The target was an HTH hxlR-type domain-containing protein from Alphaproteobacteria: MSNAGRISNKWTLLVMYSLVQGTKRYTELQRQIKGISPKMLTQVLRNLENDQLVCRKVYPVVPPMVEYSFTPLGKSIAEPLVELCIWAEEHDKMLRAAWQLK

The starting binder was a 123-residue nanobody: QVQLVESGGGLAKPGGSLRLSCVATGTSISIRIAGWYRQAPGKDRELVAEITSEGNTFYADSVKGRFTISRDDAKNAVYLQMSDLKSEDTAVYYCNIMEDPAAVTKPTDDDYWGQGTRVTVSS

Structure prediction before any mutation:
């Protein structure tokens, strides 16, 4: 088990969680995901697009306006993700008490 | 062919300053994210700074407040102003450019690196 897999999952999960809220511009994702570098955000989005989970839409203006949203397949994965995030938030106090996390 | 040529490295004393330059040929940086990375002997290459095509900057915590990345799209160049240099800044510094998804109509996977410029900080 490698740290690279966990790091990749961390940023990928954060991008997906942001897109659950709706269609996002690249710059909105950069702003909303604190600590992500432009190169890392670009790599994550490219991977999600290549896996057909996310769509990139380009508007023909100068400079181009680029939006990202879920494909139908990506939405189907997002629903379990949202439920997991809600569960984690509802159980945060209990989990911290049980594991003595601060 | 795309080429990135770094310059401006050299020997500095602690507390000193250096300015690195990276000039690109064969492609325009105006639509690209540009960055500086460094690799010290025996360590993995690490992020130093990035600048988007719109001019937004990102810095590693270890260099915040000391280093400034900038770009000059007319000269097709990226710069790293290094101030308050420390011995831990000793490394080979690499220039990198990659696609900026906010600036391109047809994205590619092209990712380009320079050959590096050596920076040595010693008392």
């Amino acid at each position: 088990m490698s740290n690279a897999g966990r790091i990749s999952n961390k940023w990928t999960l954060l991008v997906m969680y942001s897109l659950v809220q709706g269609t996002k511009r690249y710059t909105e994702l950069q702003r909303q995901i604190k600590g992500i570098s432009p190169k890392m955000l670009t790599q994550v989005l490219r991977n999600l697009e290549n896996d057909q989970l996310v769509c990139r839409k380009v508007y023909p203006v100068v400079p181009p306006m680029v939006e990202y949203s879920f494909t139908p397949l990506g939405k189907s994965i997002a629903e379990p993700l949202v439920e997991l995030c809600i569960w984690a938030e509802e159980h945060d106090k209990m989990l911290r008490a049980a594991w003595q996390l601060k | 062919q795309v080429q990135l040529v770094e310059s401006g490295g050299g020997l500095a004393k602690p507390g000193g300053s250096l300015r690195l330059s990276c000039v690109a040929t064969g492609t325009s940086i105006s639509i690209r994210i540009a960055g500086w990375y460094r690799q010290a002997p025996g360590k993995d290459r690490e992020l130093v700074a990035e600048i988007t095509s719109e001019g937004n900057t990102f810095y590693a915590d270890s260099v915040k407040g000391r280093f400034t990345i900038s770009r000059d799209d007319a000269k097709n160049a990226v710069y790293l102003q290094m101030s308050d240099l420390k011995s831990e800044d000793t490394a080979v510094y690499y220039c990198n450019i990659m696609e900026d998804p906010a600036a391109v109509t047809k994205p590619t996977d092209d990712d380009y690196w320079g050959q590096g410029t050596r920076v040595t900080v010693s008392s």

The site comprised the target's Gly35–Ser37 loop, helical residues including Tyr26, Pro38, Lys39, Thr42 and Arg46, and Arg56 on a strand. The binder's CDR1 and CDR2 gathered around target Pro38, while CDR3 covered the rest. Numbering is sequential along each chain, not by an antibody scheme. All structures and outcomes were computed, and none came from an assay.

## Mutant 1

Phe58Ile replaced a CDR2 ring that lay against target Gly35, Ile36, Ser37 and Pro38. It was predicted to be deleterious. No reliable pose emerged, possibly because a branched side chain could not cover this stretch as a flat ring did.

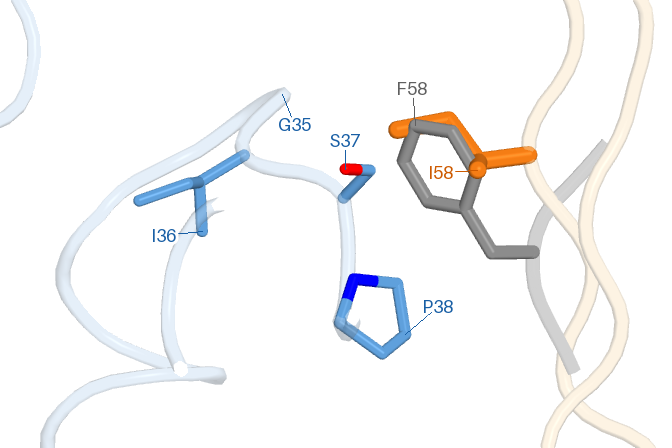
Phe58Ile is shown with the old side chain gray, the new one orange and target Gly35–Pro38 blue. These views use one predicted model apiece and draw its polar contacts as dashes; the discussion ignores those that don't recur across predictions.

## Mutant 2

In Met98Asp+Ala102Leu+Thr105Pro+Thr108Ser, the methionine had touched target Lys39 and Thr42, the alanine Tyr26, and the threonine backbones Arg56 and Arg46. The set was predicted to be neutral and was not kept. Binder Asp98 bonded to target Gln43 and Arg46, but binder Asp109 lost its salt bridge to that arginine, suggesting that gains and losses cancelled.

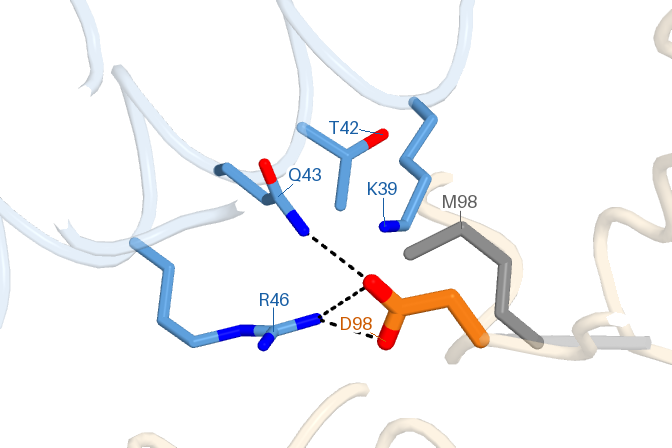
Met98Asp is shown with target Lys39, Thr42, Gln43 and Arg46.

## Mutant 3

Met98Glu+Glu99Pro+Pro107Gly altered the same methionine, a glutamate paired with target Arg46 and a proline resting on target Arg56. The mutant was predicted to bind more weakly. It could not be placed with confidence, leaving the cause unresolved.

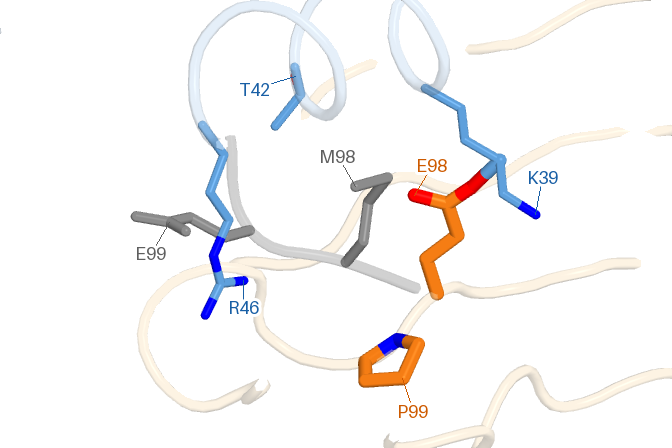
Met98Glu+Glu99Pro is shown with target Lys39, Thr42 and Arg46.

## Mutant 4

Ile33Val+Pro101Ile+Asp109Gly changed an isoleucine on target Pro38, a proline contacting target Tyr26, Thr42 and Arg56, and an aspartate paired with target Arg46. The predicted effect was neutral, and the starting design remained the running best. Binder Val33 and Ile101 preserved their predecessors' contacts, and the lost salt bridge appeared dispensable in this combination.

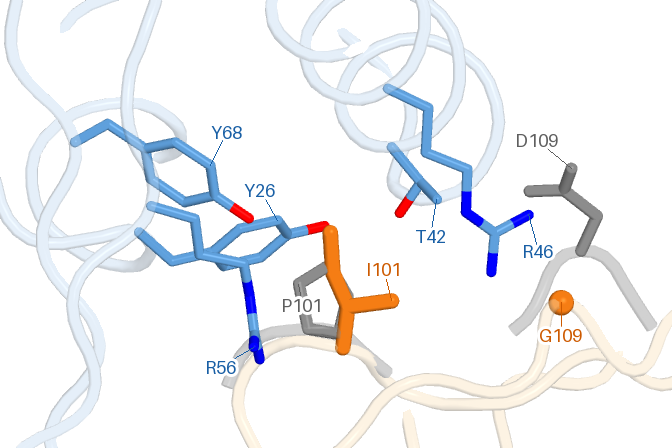
Pro101Ile+Asp109Gly is shown with target Tyr26, Thr42, Arg46 and Arg56.

## Mutant 5

Phe58Glu+Val104Leu+Asp109Tyr replaced the ring on target Gly35–Pro38, a valine whose backbone bonded to target Arg56, and the aspartate at target Arg46. Weaker binding was predicted. The pose was uncertain, although mutant 1 suggested that losing the ring could have sufficed.

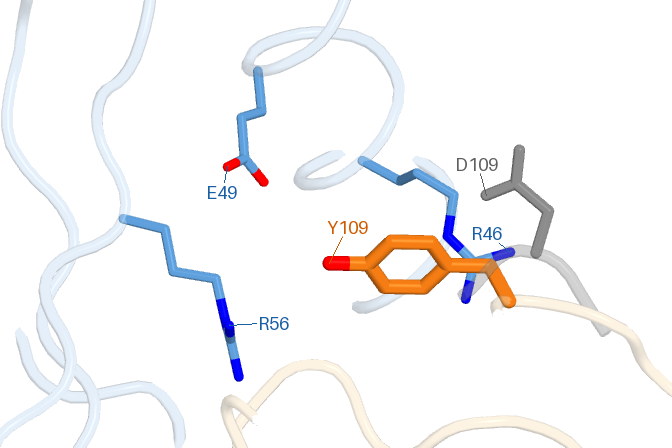
Asp109Tyr is overlaid on the earlier pose beside target Arg46, Glu49 and Arg56.

## Mutant 6

Phe58His+Val104Thr+Pro107Leu+Thr108Asn changed that ring again, along with the valine and proline at target Arg56 and the threonine at target Arg46. The combination was predicted to be deleterious. It gave no dependable pose; smaller, more polar histidine may have been a poor stand-in for phenylalanine, but its effect was not isolated.

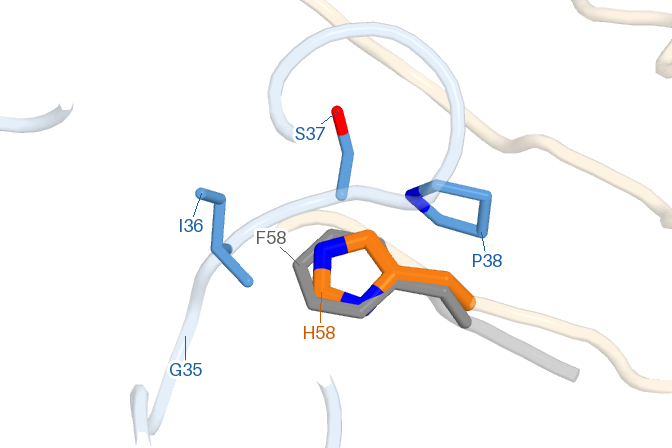
Phe58His is shown against target Gly35–Pro38.

## Mutant 7

Glu50Asp shortened a CDR2 side chain that lay against target Pro38 and Lys39 and hydrogen-bonded to the lysine's backbone. The mutant was predicted to bind more weakly. Its contacts could not be assigned, but with charge conserved, reach probably mattered.

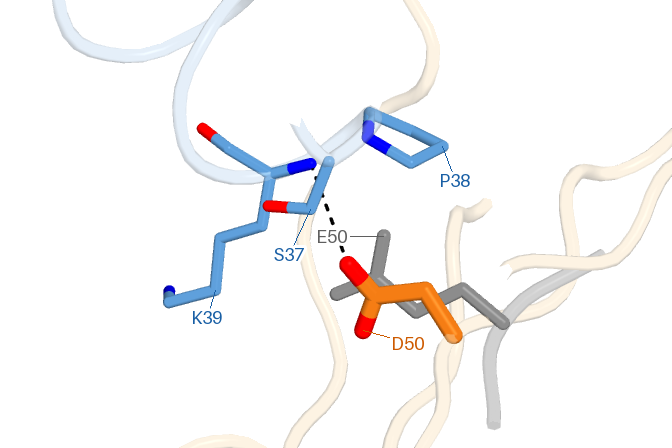
Glu50Asp is shown with target Ser37, Pro38 and Lys39.

## Mutant 8

Asp111Glu lengthened a CDR3 residue salt-bridged to target Lys39. It was predicted to be neutral and was not carried forward. The bridge persisted, presumably because the flexible lysine could accommodate either acid.

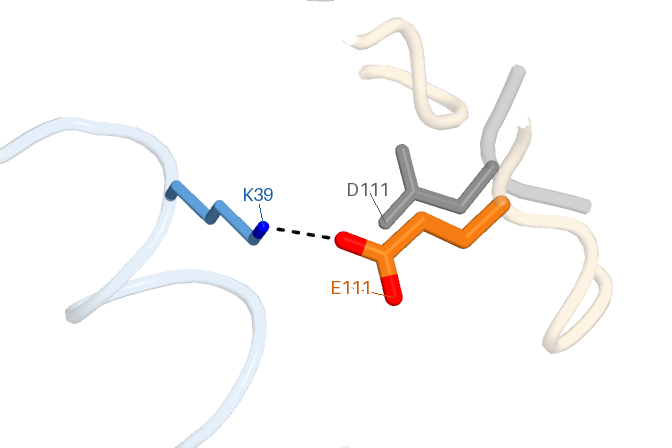
Asp111Glu is shown with target Lys39.

## Mutant 9

Glu99Arg+Pro101Met+Pro107Arg+Asp111Gln replaced acids paired with target Arg46 and Lys39, and prolines contacting target Tyr26, Thr42 and Arg56. The set was predicted to be deleterious. No trustworthy pose was found, and repulsion was a plausible cause, since the binder had become more positive opposite a basic surface.

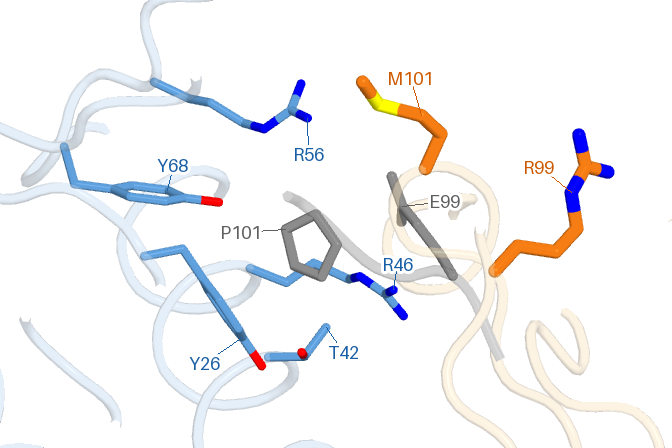
Glu99Arg+Pro101Met is overlaid on the earlier pose beside target Tyr26, Thr42, Arg46 and Arg56.

## Mutant 10

Met98Tyr exchanged the CDR3 methionine lying on target Lys39 and Thr42. The mutant was predicted to bind much more tightly and became the running best. Tyrosine retained that packing and added a hydrogen bond to the target Lys39 backbone. A rigid ring with a polar tip probably suited this helical surface better than a flexible chain. Elsewhere, binder Thr105 reached target Val58, and binder Thr108 released target Arg46.

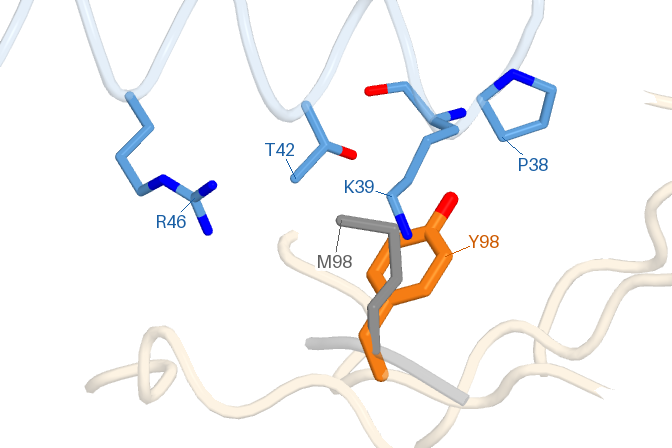
Met98Tyr is shown with target Pro38, Lys39, Thr42 and Arg46.

## Mutant 11

Glu50Trp+Pro101Met+Ala102Tyr+Ala103Val changed the glutamate at target Pro38 and Lys39, the residues on target Tyr26, and an alanine grazing target Pro64. Binding was predicted to be far weaker than for the running best. The pose was unresolved, but tryptophan may have crowded the space that glutamate had fitted.

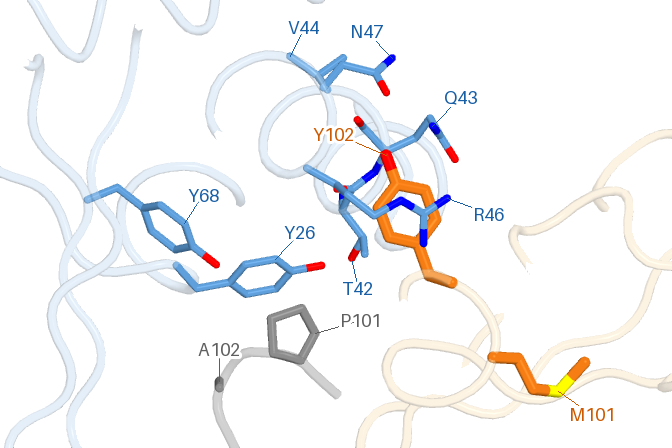
Pro101Met+Ala102Tyr is overlaid on the earlier pose near target Tyr26, Thr42 and Arg46.

## Mutant 12

Tyr98Trp+Thr105Asp+Pro107Gly+Asp109Ser replaced the tyrosine on target Lys39 and Thr42, together with residues contacting target Arg56, Val58 and Arg46. It was predicted to be strongly deleterious. Tryptophan still lay on the helix but lacked tyrosine's hydrogen bond, and the other new residues made little or no contact. Any of these losses could have contributed.

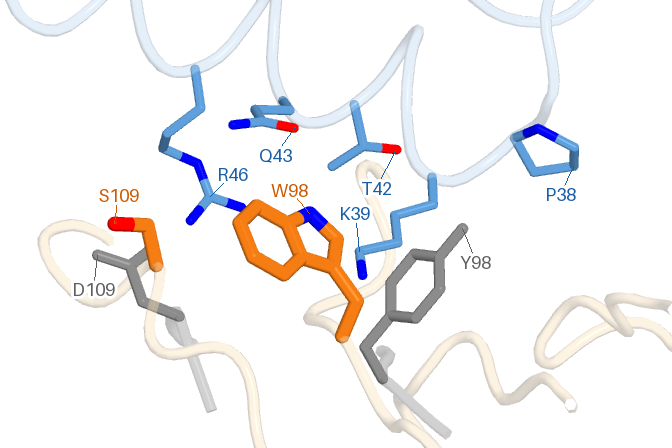
Tyr98Trp+Asp109Ser is shown with target Lys39, Thr42, Gln43 and Arg46.

## Mutant 13

Glu99Pro+Pro101Gln+Ala102Tyr+Thr105Pro changed a glutamate by then lacking a stable partner, the residues on target Tyr26, and the threonine at target Arg56 and Val58. The set was predicted to be beneficial and became part of the running best. Binder Pro99, Gln101 and Pro105 met target Arg46, Tyr26 and Glu49, respectively. Binder Tyr102 lay against target Pro64 and Val66, bonding to the proline's backbone. Binder Glu50 gained a hydrogen bond to target Ser37, while binder Tyr98 and Val104 lost theirs. The rearranged contacts apparently outweighed the losses, though no single substitution could be credited.

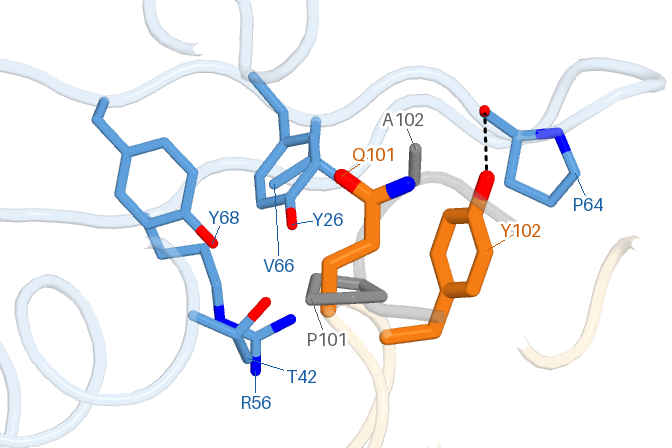
Pro101Gln+Ala102Tyr is shown with target Tyr26, Pro64 and Val66.

## Mutant 14

Gln101Pro restored the original residue at a position touching target Tyr26. The reversion was predicted to be neutral, so glutamine stayed. Proline regained target Thr42 and Arg56, while binder Tyr102 lost its hydrogen bond. Glutamine therefore seemed unnecessary for the preceding gain.

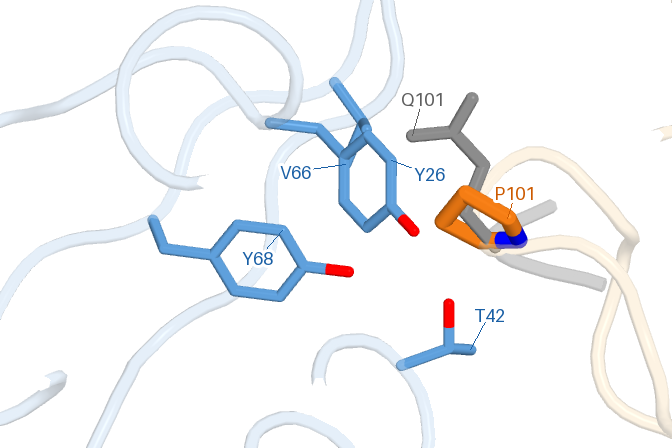
Gln101Pro is shown with target Tyr26, Thr42, Val66 and Tyr68.

## Mutant 15

Glu54Leu+Asn56Asp+Ala103Val altered CDR2 residues with no persistent contacts and an alanine whose backbone bonded to target Arg46. The mutant was predicted to bind more tightly and became the running best. Binder Leu54 reached target Pro63, whereas binder Asp56 remained unengaged. Binder Val103 kept the backbone bond and Asp100 added one to the same arginine, although Pro99 and Tyr102 lost contacts. The nonpolar leucine–proline contact may have helped, but was not tested alone.

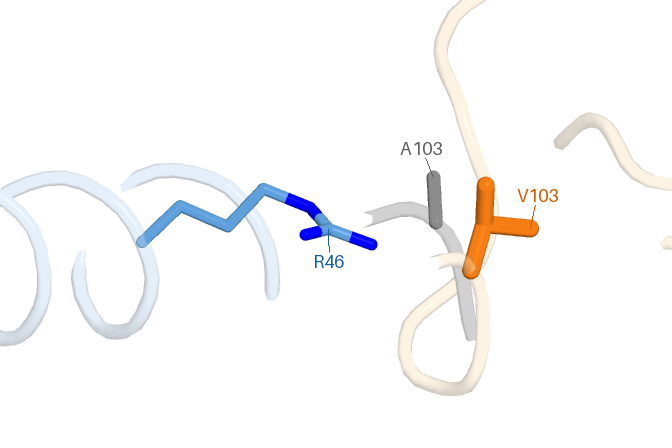
Ala103Val is shown with target Arg46.

## Mutant 16

Glu50Gln removed the charge from the residue contacting target Ser37, Pro38 and Lys39. It was predicted to be deleterious. Glutamine held on to the lysine but lost the serine hydrogen bond and the proline contact, suggesting that the carboxylate mattered as well as length.

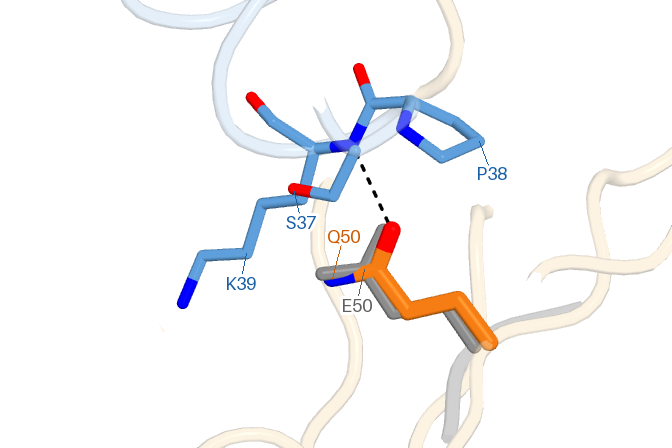
Glu50Gln is shown with target Ser37, Pro38 and Lys39.

## Mutant 17

Asn96Trp replaced a CDR3 residue that touched and hydrogen-bonded to target Lys39. Weaker binding was predicted. Tryptophan touched the lysine without bonding, and binder Ile33 lost contact with it, consistent with a preference for a small polar side chain here.

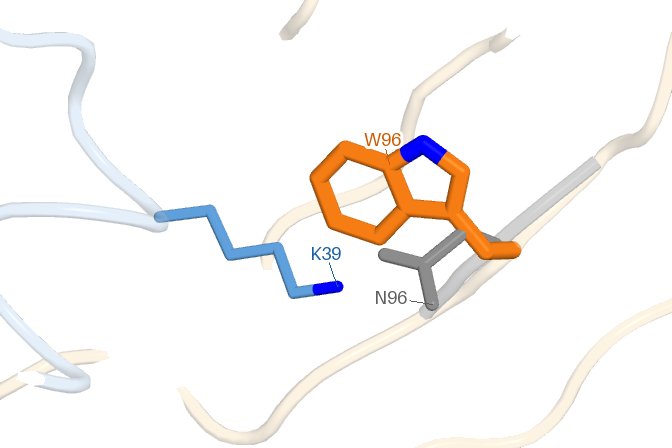
Asn96Trp is shown with target Lys39.

## The final design

The overall best was mutant 15: QVQLVESGGGLAKPGGSLRLSCVATGTSISIRIAGWYRQAPGKDRELVAEITSLGDTFYADSVKGRFTISRDDAKNAVYLQMSDLKSEDTAVYYCNIYPDQYVVPKPTDDDYWGQGTRVTVSS

It carried Glu54Leu+Asn56Asp+Met98Tyr+Glu99Pro+Pro101Gln+Ala102Tyr+Ala103Val+Thr105Pro and was predicted to bind much more tightly than the starting design, with moderate confidence in the modelled interface.

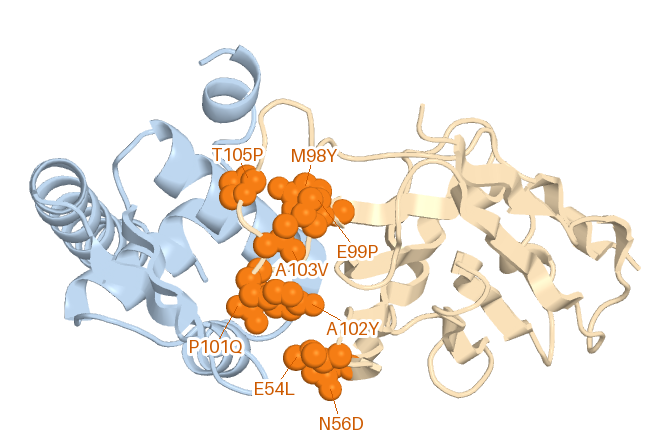
The final complex is shown with the target pale blue, the binder pale orange and the substituted side chains as orange spheres.

The predictions favored a binder anchored on target Gly35–Arg46. They preferred phenylalanine at binder position 58 to cover the loop, glutamate at 50 to reach target Ser37 and the Lys39 backbone, and tyrosine at 98 along the helix, the only substitution that was beneficial on its own. Target Lys39 was also served by a small hydrogen-bonding residue at binder position 96 and either acid at 111.

At the edge of the site, binder Leu54 and Tyr102 against target Pro63 and Pro64 were favored within combinations, and binder position 101 tolerated proline, glutamine or, alongside other changes, isoleucine. The predictions argued against replacing binder Phe58, shortening or neutralizing Glu50, or placing tryptophan at 96 and, less directly, against making CDR3 more positive opposite this basic site.